# A nanobody against the sensory rhodopsin transducer

The target is the bacterial sensory rhodopsin transducer.

Target sequence: MSNTSTSSAGKTRWYIADAYLPSCGRGETWEGHESVCVLNVGAADATLDFILYFDGREPIEIKGLKLPARSNRHIGMHKPEMLGGVEVPRDVPYGIEVASDQPVIVQYSRLDVTQPNFTLMTTIPYAE

Starting nanobody, numbered sequentially along the chain: EVQLVESGGGLVQAGGSLRLSCVASGIIVREYQIAWYRQPPGNERDWVATIWKDKRYYADSVKGRFTVSRDNAKNTLYLQMNSLEPEDTATYYCWDVNRNIWGQGTLVTVSS

Predicted complex (target, then binder):
């Protein structure tokens, strides 16, 4: 099996246009949350920058998030400790740009538990 | 113009304490998310603590030793650092998350 960087999976820029961190809800087992899952199948550590875009205000830039080689991380947008200490406001529409210095694969998901029938959505964001 | 000015750094023995200040002008600290970061010699900046509204968040490496607080009347944030260790040696910065503005930093050196 080839393990060259020219054949590695992934892209370096990823965009989620429809991000929304729902309220925690009232669920006993599950809380509302939002996850940006990043997979680094490559041989080198990745450094990730998250840029958060809001309507009518300046973007928030979170730089230097580390993702080791050959690993996966589910970055919770509800967890400031995973976001360089930045708390994302709940119930506010926004967009997410993920920039990486290595090719990575990104998958976005959101769990909304504010309704009796919980809703989950997931998508593979636009990448280039 | 928005400015953040850190002060209170210095040389302290391991086990000691320091209180850093971040004085803001051009913004009202109560209304904005402000974070403390530190840059150890020869390394990148690491997150330390964040205060926003009534919420305070801490990096695992400082939990139980550091406390972030705010004095709205003085438009100032504080970082109380207790039980200091040599690994806490760094230049400490405050960061206005919303405007992406950094202070100039204050150096803390913890001797063994």
């Amino acid at each position: 099996m080839s393990n060259t960087s020219t054949s590695s999976a992934g892209k370096t820029r990823w965009y989620i246009a429809d991000a929304y961190l729902p309220s925690c809800g009232r669920g006993e087992t599950w809380e509302g949350h939002e996850s940006v899952c990043v997979l680094n199948v490559g041989a080198a550590d990745a450094t990730l920058d998250f840029i958060l875009y809001f309507d009518g205000r300046e973007p928030i830039e979170i730089k230097g998030l580390k993702l080791p080689a050959r690993s996966n991380r589910h970055i919770g947008m509800h967890k400031p400790e995973m976001l360089g200490g930045v708390e994302v406001p709940r119930d506010v529409p926004y967009g997410i740009e993920v920039a990486s210095d290595q090719p990575v694969i990104v998958q976005y998901s959101r769990l909304d538990v504010t309704q009796p029938n919980f809703t989950l959505m997931t998508t593979i964001p636009y990448a280039e | 113009e928005v400015q953040l000015v850190e002060s209170g750094g210095g040389l302290v023995q391991a086990g000691g304490s320091l209180r850093l200040s971040c004085v803001a002008s051009g913004i009202i600290v109560r209304e904005y998310q402000i974070a403390w970061y530190r840059q150890p010699p020869g390394n990148e900046r690491d997150w330390v603590a964040t205060i926003w509204k009534d919420k305070r968040y801490y990096a695992d490496s400082v939990k139980g030793r550091f406390t972030v607080s705010r004095d709205n009347a003085k438009n100032t944030l504080y970082l109380q650092m207790n039980s200091l260790e040599p690994e806490d040696t760094a230049t400490y910065y405050c960061w206005d998350v919303n405007r992406n503005i950094w202070g100039q930093g204050t150096l803390v050196t913890v001797s063994s």

All structures and outcomes here were computed rather than measured, so the predicted effects on binding may be mistaken.

## Around the target's Gly85 and Val86

The first mutant was W95K, in the binder's CDR3, where Trp95 packed against the target's Val86. The calculation strongly disfavored it relative to the starting design, and no reliable pose emerged. A flexible, charged lysine is probably a poor substitute for a broad ring covering a hydrophobic side chain.

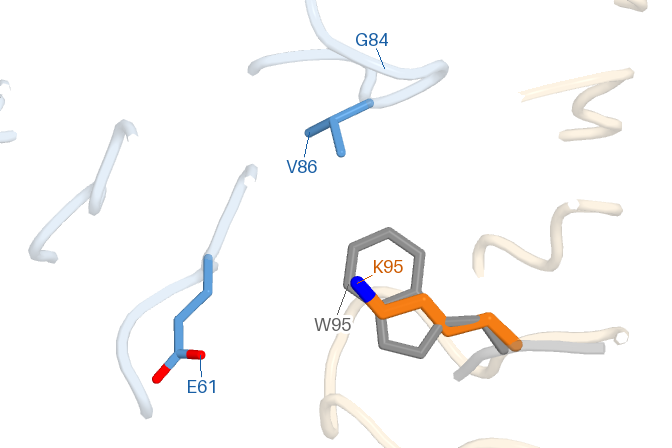
W95K, with the old side chain in gray, the new one in orange and the target's Glu61, Gly84 and Val86 in blue. The close-ups each come from a single predicted structure, whose polar contacts are dashed; the text follows the consensus of the predictions, so the two can differ.

T50R changed a CDR2 threonine that lay against the target's Gly85 and hydrogen-bonded to its backbone. This too was heavily disfavored, with no trustworthy placement of the binder. Threonine's short hydroxyl-bearing side chain suits a close approach to backbone, and arginine was probably too long for the space.

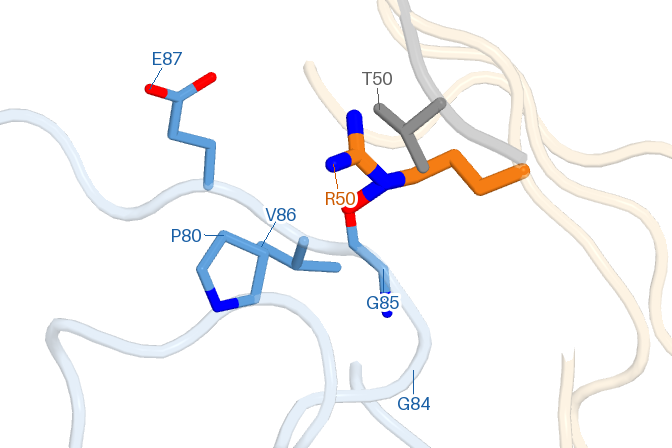
T50R beside the target's Gly84, Gly85 and Val86.

T50L+Y57H+N98P+N100T changed Thr50 along with Tyr57, which packed on the target's Pro80 and Glu87 and hydrogen-bonded to the latter. In CDR3, Asn98 grazed the target's Glu58 and Ile60, while Asn100 had no steady partner. The calculation came down hard against this mutant and gave no dependable pose. Leucine cannot make Thr50's hydrogen bond and histidine has less reach than tyrosine, but no single swap can be blamed.

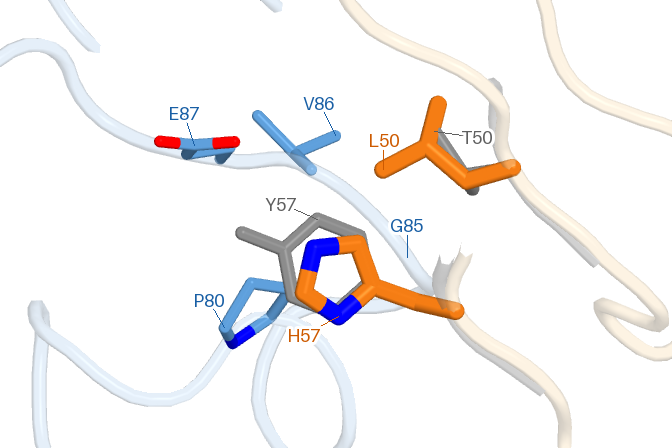
Y57H and T50L, overlaid on the earlier pose, near the target's Pro80, Gly85 and Glu87.

## The target's Glu87 and the interface rim

In Q33M+W52R, the CDR1 residue Gln33 had packed on the target's Val86 and Glu87 and hydrogen-bonded to the Glu87 backbone, while Trp52 had rested against Glu87. The pair was sharply disfavored, and its pose was uncertain. Methionine lacks glutamine's hydrogen-bonding amide, one possible cause, though the arginine may have contributed.

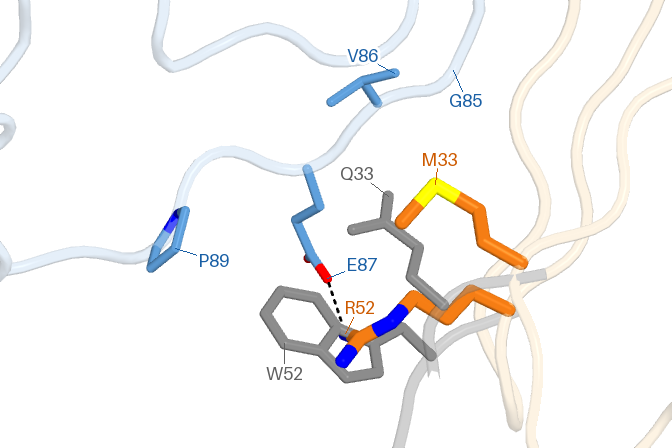
Q33M and W52R near the target's Val86, Glu87 and Pro89.

K53G+R99K altered a CDR2 and a CDR3 residue, neither in steady contact with the target. The calculation favored this mutant, which became the running best. The new residues made no steady contacts either, but the binder's Lys55 now packed on Glu87 in addition to forming a salt bridge with it. Glycine may have eased the CDR2 turn, although the contacts do not establish which swap helped.

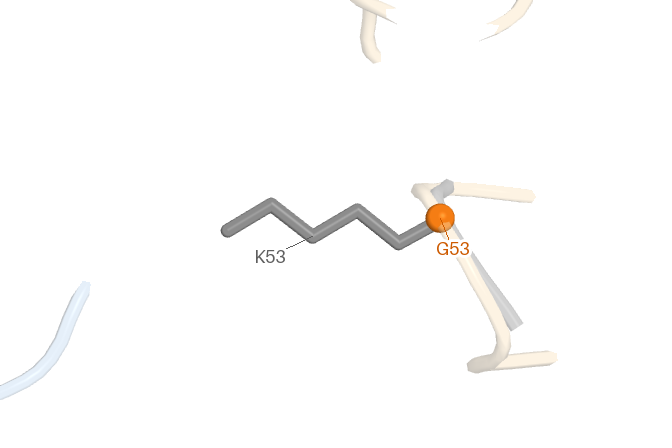
K53G, with no target residue near enough to be drawn.

N98L, made on this new background, replaced an asparagine that only brushed the target's Glu58. It was disfavored. Leu98 lightly touched the target's Arg57 and Ile60, and the binder's Trp95 gained packing on Ile60. Those contacts do not explain the loss, though a greasy side chain may be poorly buried at this charged rim.

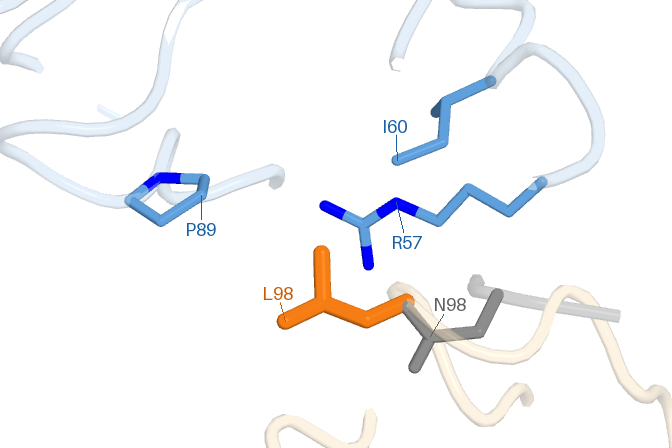
N98L near the target's Arg57, Ile60 and Pro89.

W52L+K55R+Y57M+N98V changed the rim residue Asn98 and much of the binder's hold on Glu87: Trp52 packed on it and on Pro89, Lys55 supplied the salt bridge, and Tyr57 hydrogen-bonded to it while covering Pro80. The mutant was strongly disfavored and could not be placed with confidence. Arginine keeps the charge, so losing the tyrosine's ring and hydroxyl is a plausible, unproven cause.

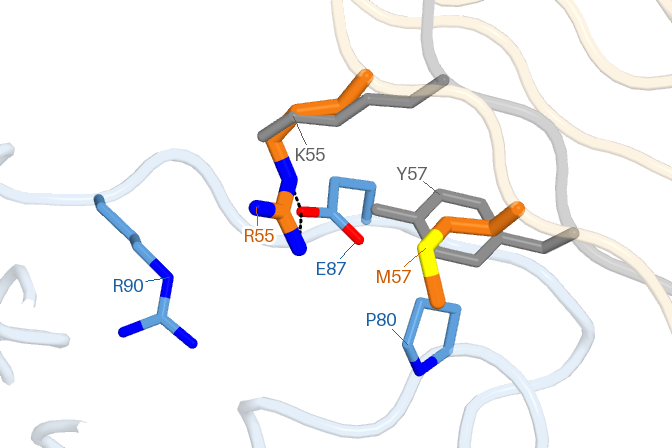
Y57M and K55R near the target's Pro80, Glu87 and Arg90.

Next came E31D+W52R+V97I+N98T. Besides Trp52 and Asn98, it involved Glu31, which had no steady contact, and Val97, which packed on the target's Ile60 and Val86. The calculation disfavored it. Ile97 kept both hydrophobic contacts, and neither Asp31 nor Thr98 engaged the target. Arg52 packed on Glu87 without a salt bridge and lost Pro89, while Lys55 lost its packing. Thinner coverage there might have mattered, but the swaps cannot be separated.

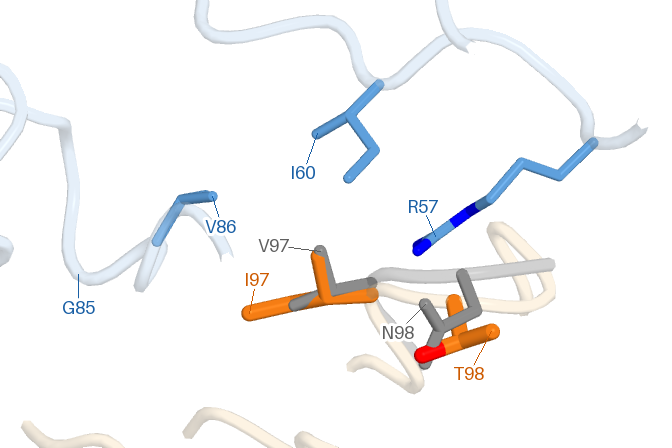
V97I and N98T near the target's Arg57, Ile60 and Val86.

W52Q+V97D replaced the tryptophan against Glu87 and Pro89 and the valine against Ile60 and Val86. It was disfavored by a wide margin, leaving no credible pose. Burying aspartate's charge against hydrophobic side chains should be costly, making V97D the likelier culprit, though it was not tested alone.

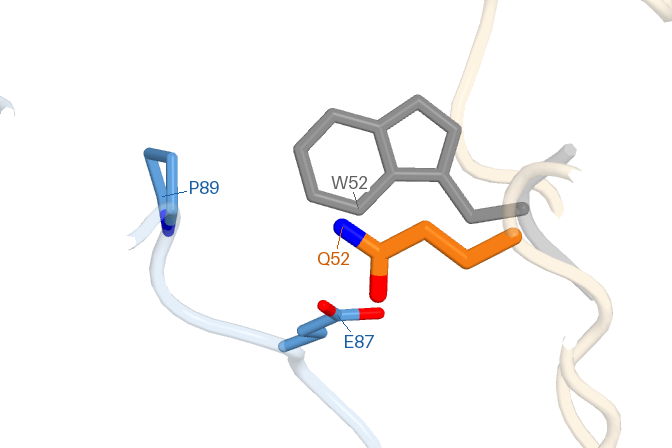
W52Q, overlaid on the earlier pose, near the target's Glu87 and Pro89.

W52N changed only that tryptophan, with its packing on Glu87 and Pro89. This swap was favored and joined K53G+R99K in the running best. Asn52 hydrogen-bonded to Glu87, while the ring's contacts and Lys55's packing disappeared. A short, well-placed hydrogen-bond donor apparently suited the carboxylate better than a large ring did. Lost packing alone is therefore a weak explanation for the earlier Arg52 results.

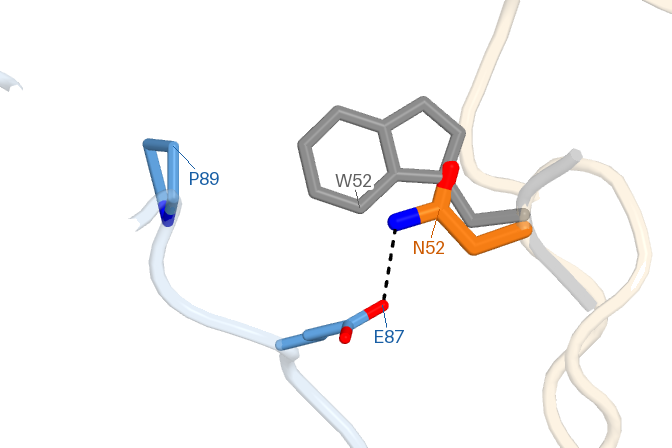
W52N beside the target's Glu87 and Pro89.

Q33G+Y57S shortened two residues that both packed on and hydrogen-bonded to Glu87, with Tyr57 also touching Pro80. The calculation weighed heavily against it and found no reliable pose. Glycine has no side chain to offer, and serine's hydroxyl probably falls well short of where tyrosine's sat.

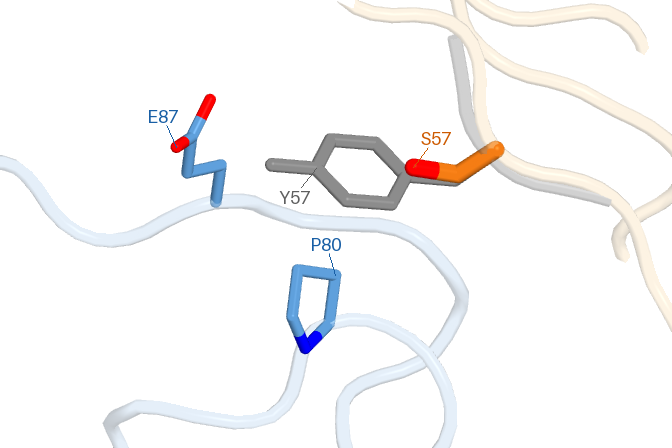
Y57S, overlaid on the earlier pose, near the target's Pro80 and Glu87.

N98D returned to the asparagine that grazed Glu58. The calculation was essentially indifferent, and the running best kept Asn98. Asp98 did form a salt bridge with the target's Arg57. Exposed ion pairs often gain little because both partners give up water, and the nearby Glu58 may have offset the attraction.

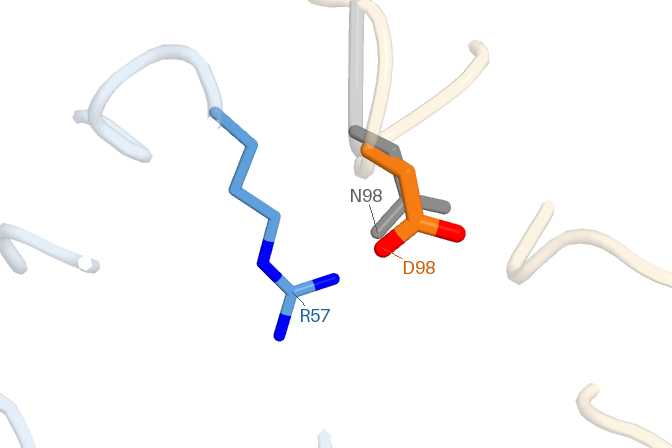
N98D beside the target's Arg57.

T50N+Y57F+V97L+N100T touched Thr50's hydrogen bond to Gly85, Tyr57's contacts with Pro80 and Glu87, Val97's packing on Ile60 and Val86, and Asn100, now brushing the target's Glu61. Although the swaps looked conservative, the mutant was strongly disfavored and had no convincing pose. Phenylalanine lacks the hydroxyl that bonded to Glu87, and asparagine places its polar atoms differently from threonine, so either could have contributed.

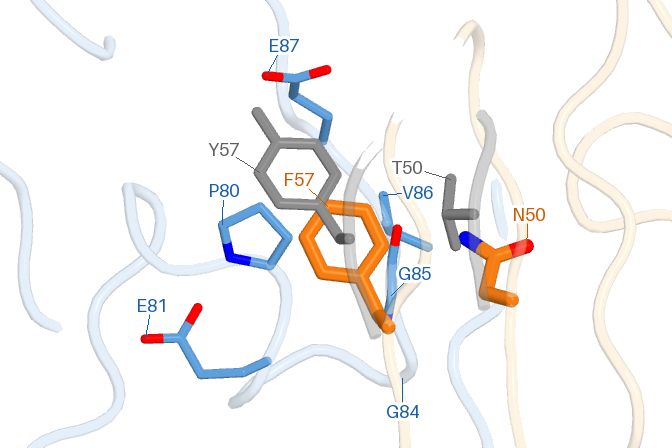
Y57F and T50N near the target's Pro80, Gly85 and Glu87.

Q33R isolated the glutamine that packed on Glu87 and hydrogen-bonded to its backbone. The swap was severely disfavored, and the binder's placement became uncertain. A positive charge near a glutamate looks attractive, but Gln33's bond was to backbone, and the longer arginine probably could not fit the same geometry.

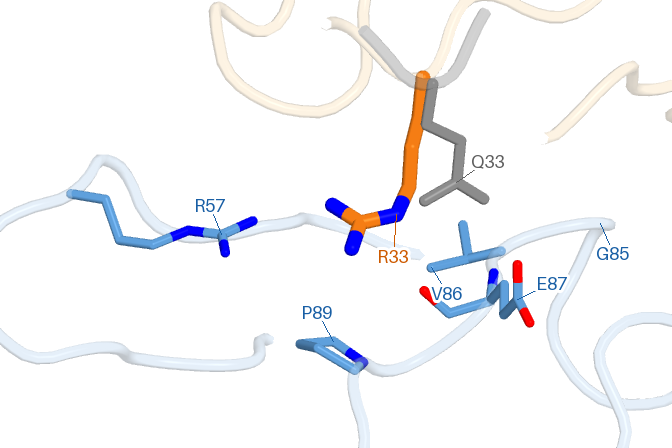
Q33R, overlaid on the earlier pose, near the target's Arg57, Val86 and Glu87.

## The target's Ile60 patch and the CDR2 contacts

E31D+Y32H+D54T+V97F combined swaps at three positions lacking steady contacts with a change to the valine on Ile60 and Val86. Favored by the calculation, it became the running best. Phe97 kept the valine's partners, extended to the target's Phe54, Arg57 and Pro89, and made a backbone hydrogen bond to Arg57.

The pose shifted as well. The binder's Trp95 and Asn100 packed on Ile60, Asn98 made a backbone hydrogen bond to Arg57, and framework Glu44 lost its salt bridge with the target's Lys66. Asp31, His32 and Thr54 still made no steady contact. The ring plausibly filled a hydrophobic patch that valine only partly covered, but the gain belongs to the whole set of swaps.

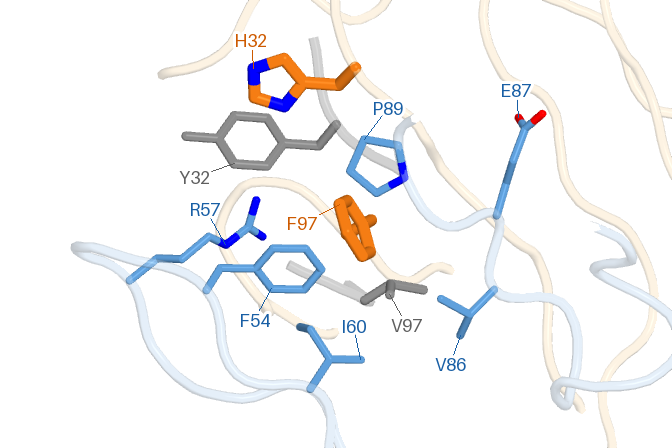
V97F and Y32H, with the target's Phe54, Arg57, Ile60, Val86 and Pro89.

N52M+K55N+Y57L+N100L replaced Asn52, Lys55 and Tyr57, all polar partners of Glu87, with Tyr57 also lying on Pro80, and the Asn100 now resting on Ile60. The calculation strongly disfavored it and yielded no dependable pose. Stripping the hydrogen bonds and salt bridge together probably left the carboxylate poorly satisfied.

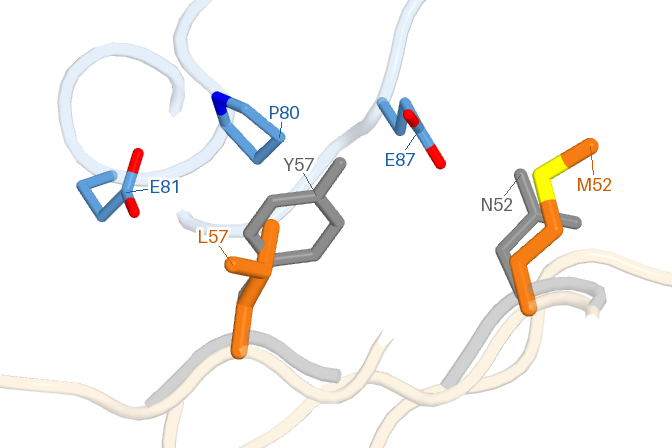
Y57L and N52M, overlaid on the earlier pose, near the target's Pro80, Glu81 and Glu87.

## The whole interface

The best design overall carried E31D+Y32H+W52N+K53G+D54T+V97F+R99K. The calculation strongly favored it over the start and predicted its interface with confidence.

Final sequence: EVQLVESGGGLVQAGGSLRLSCVASGIIVRDHQIAWYRQPPGNERDWVATINGTKRYYADSVKGRFTVSRDNAKNTLYLQMNSLEPEDTATYYCWDFNKNIWGQGTLVTVSS

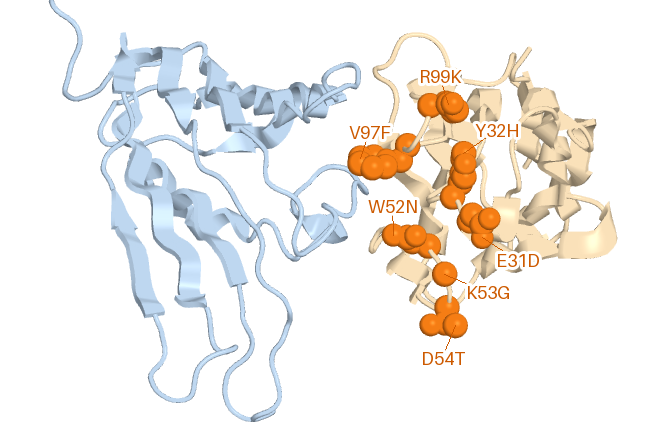
The final complex, with the target in pale blue, the binder in pale orange and the side chains that differ from the start as orange spheres.

The predictions favor a binder that surrounds the target's Glu87 with well-placed polar groups: Gln33 for its backbone, Asn52 and Tyr57 for hydrogen bonds, and Lys55 for a salt bridge. Every mutant that replaced Tyr57 was strongly disfavored, although each carried other swaps. Along the target's Gly84 and Gly85, the modelled interface uses a small hydroxyl-bearing residue at binder position 50, with framework Tyr37 bonding to backbone and Trp47 packing alongside, these last two untested.

On the hydrophobic patch around the target's Ile60 and Val86, the predictions favor aromatic side chains at binder positions 95 and 97, with a small polar residue at 98 on the rim. They argue against charge at 95 and probably 97, arginine at 33 or 50, leucine at 98, and removing Glu87's polar partners. An added salt bridge at the rim brought no predicted gain.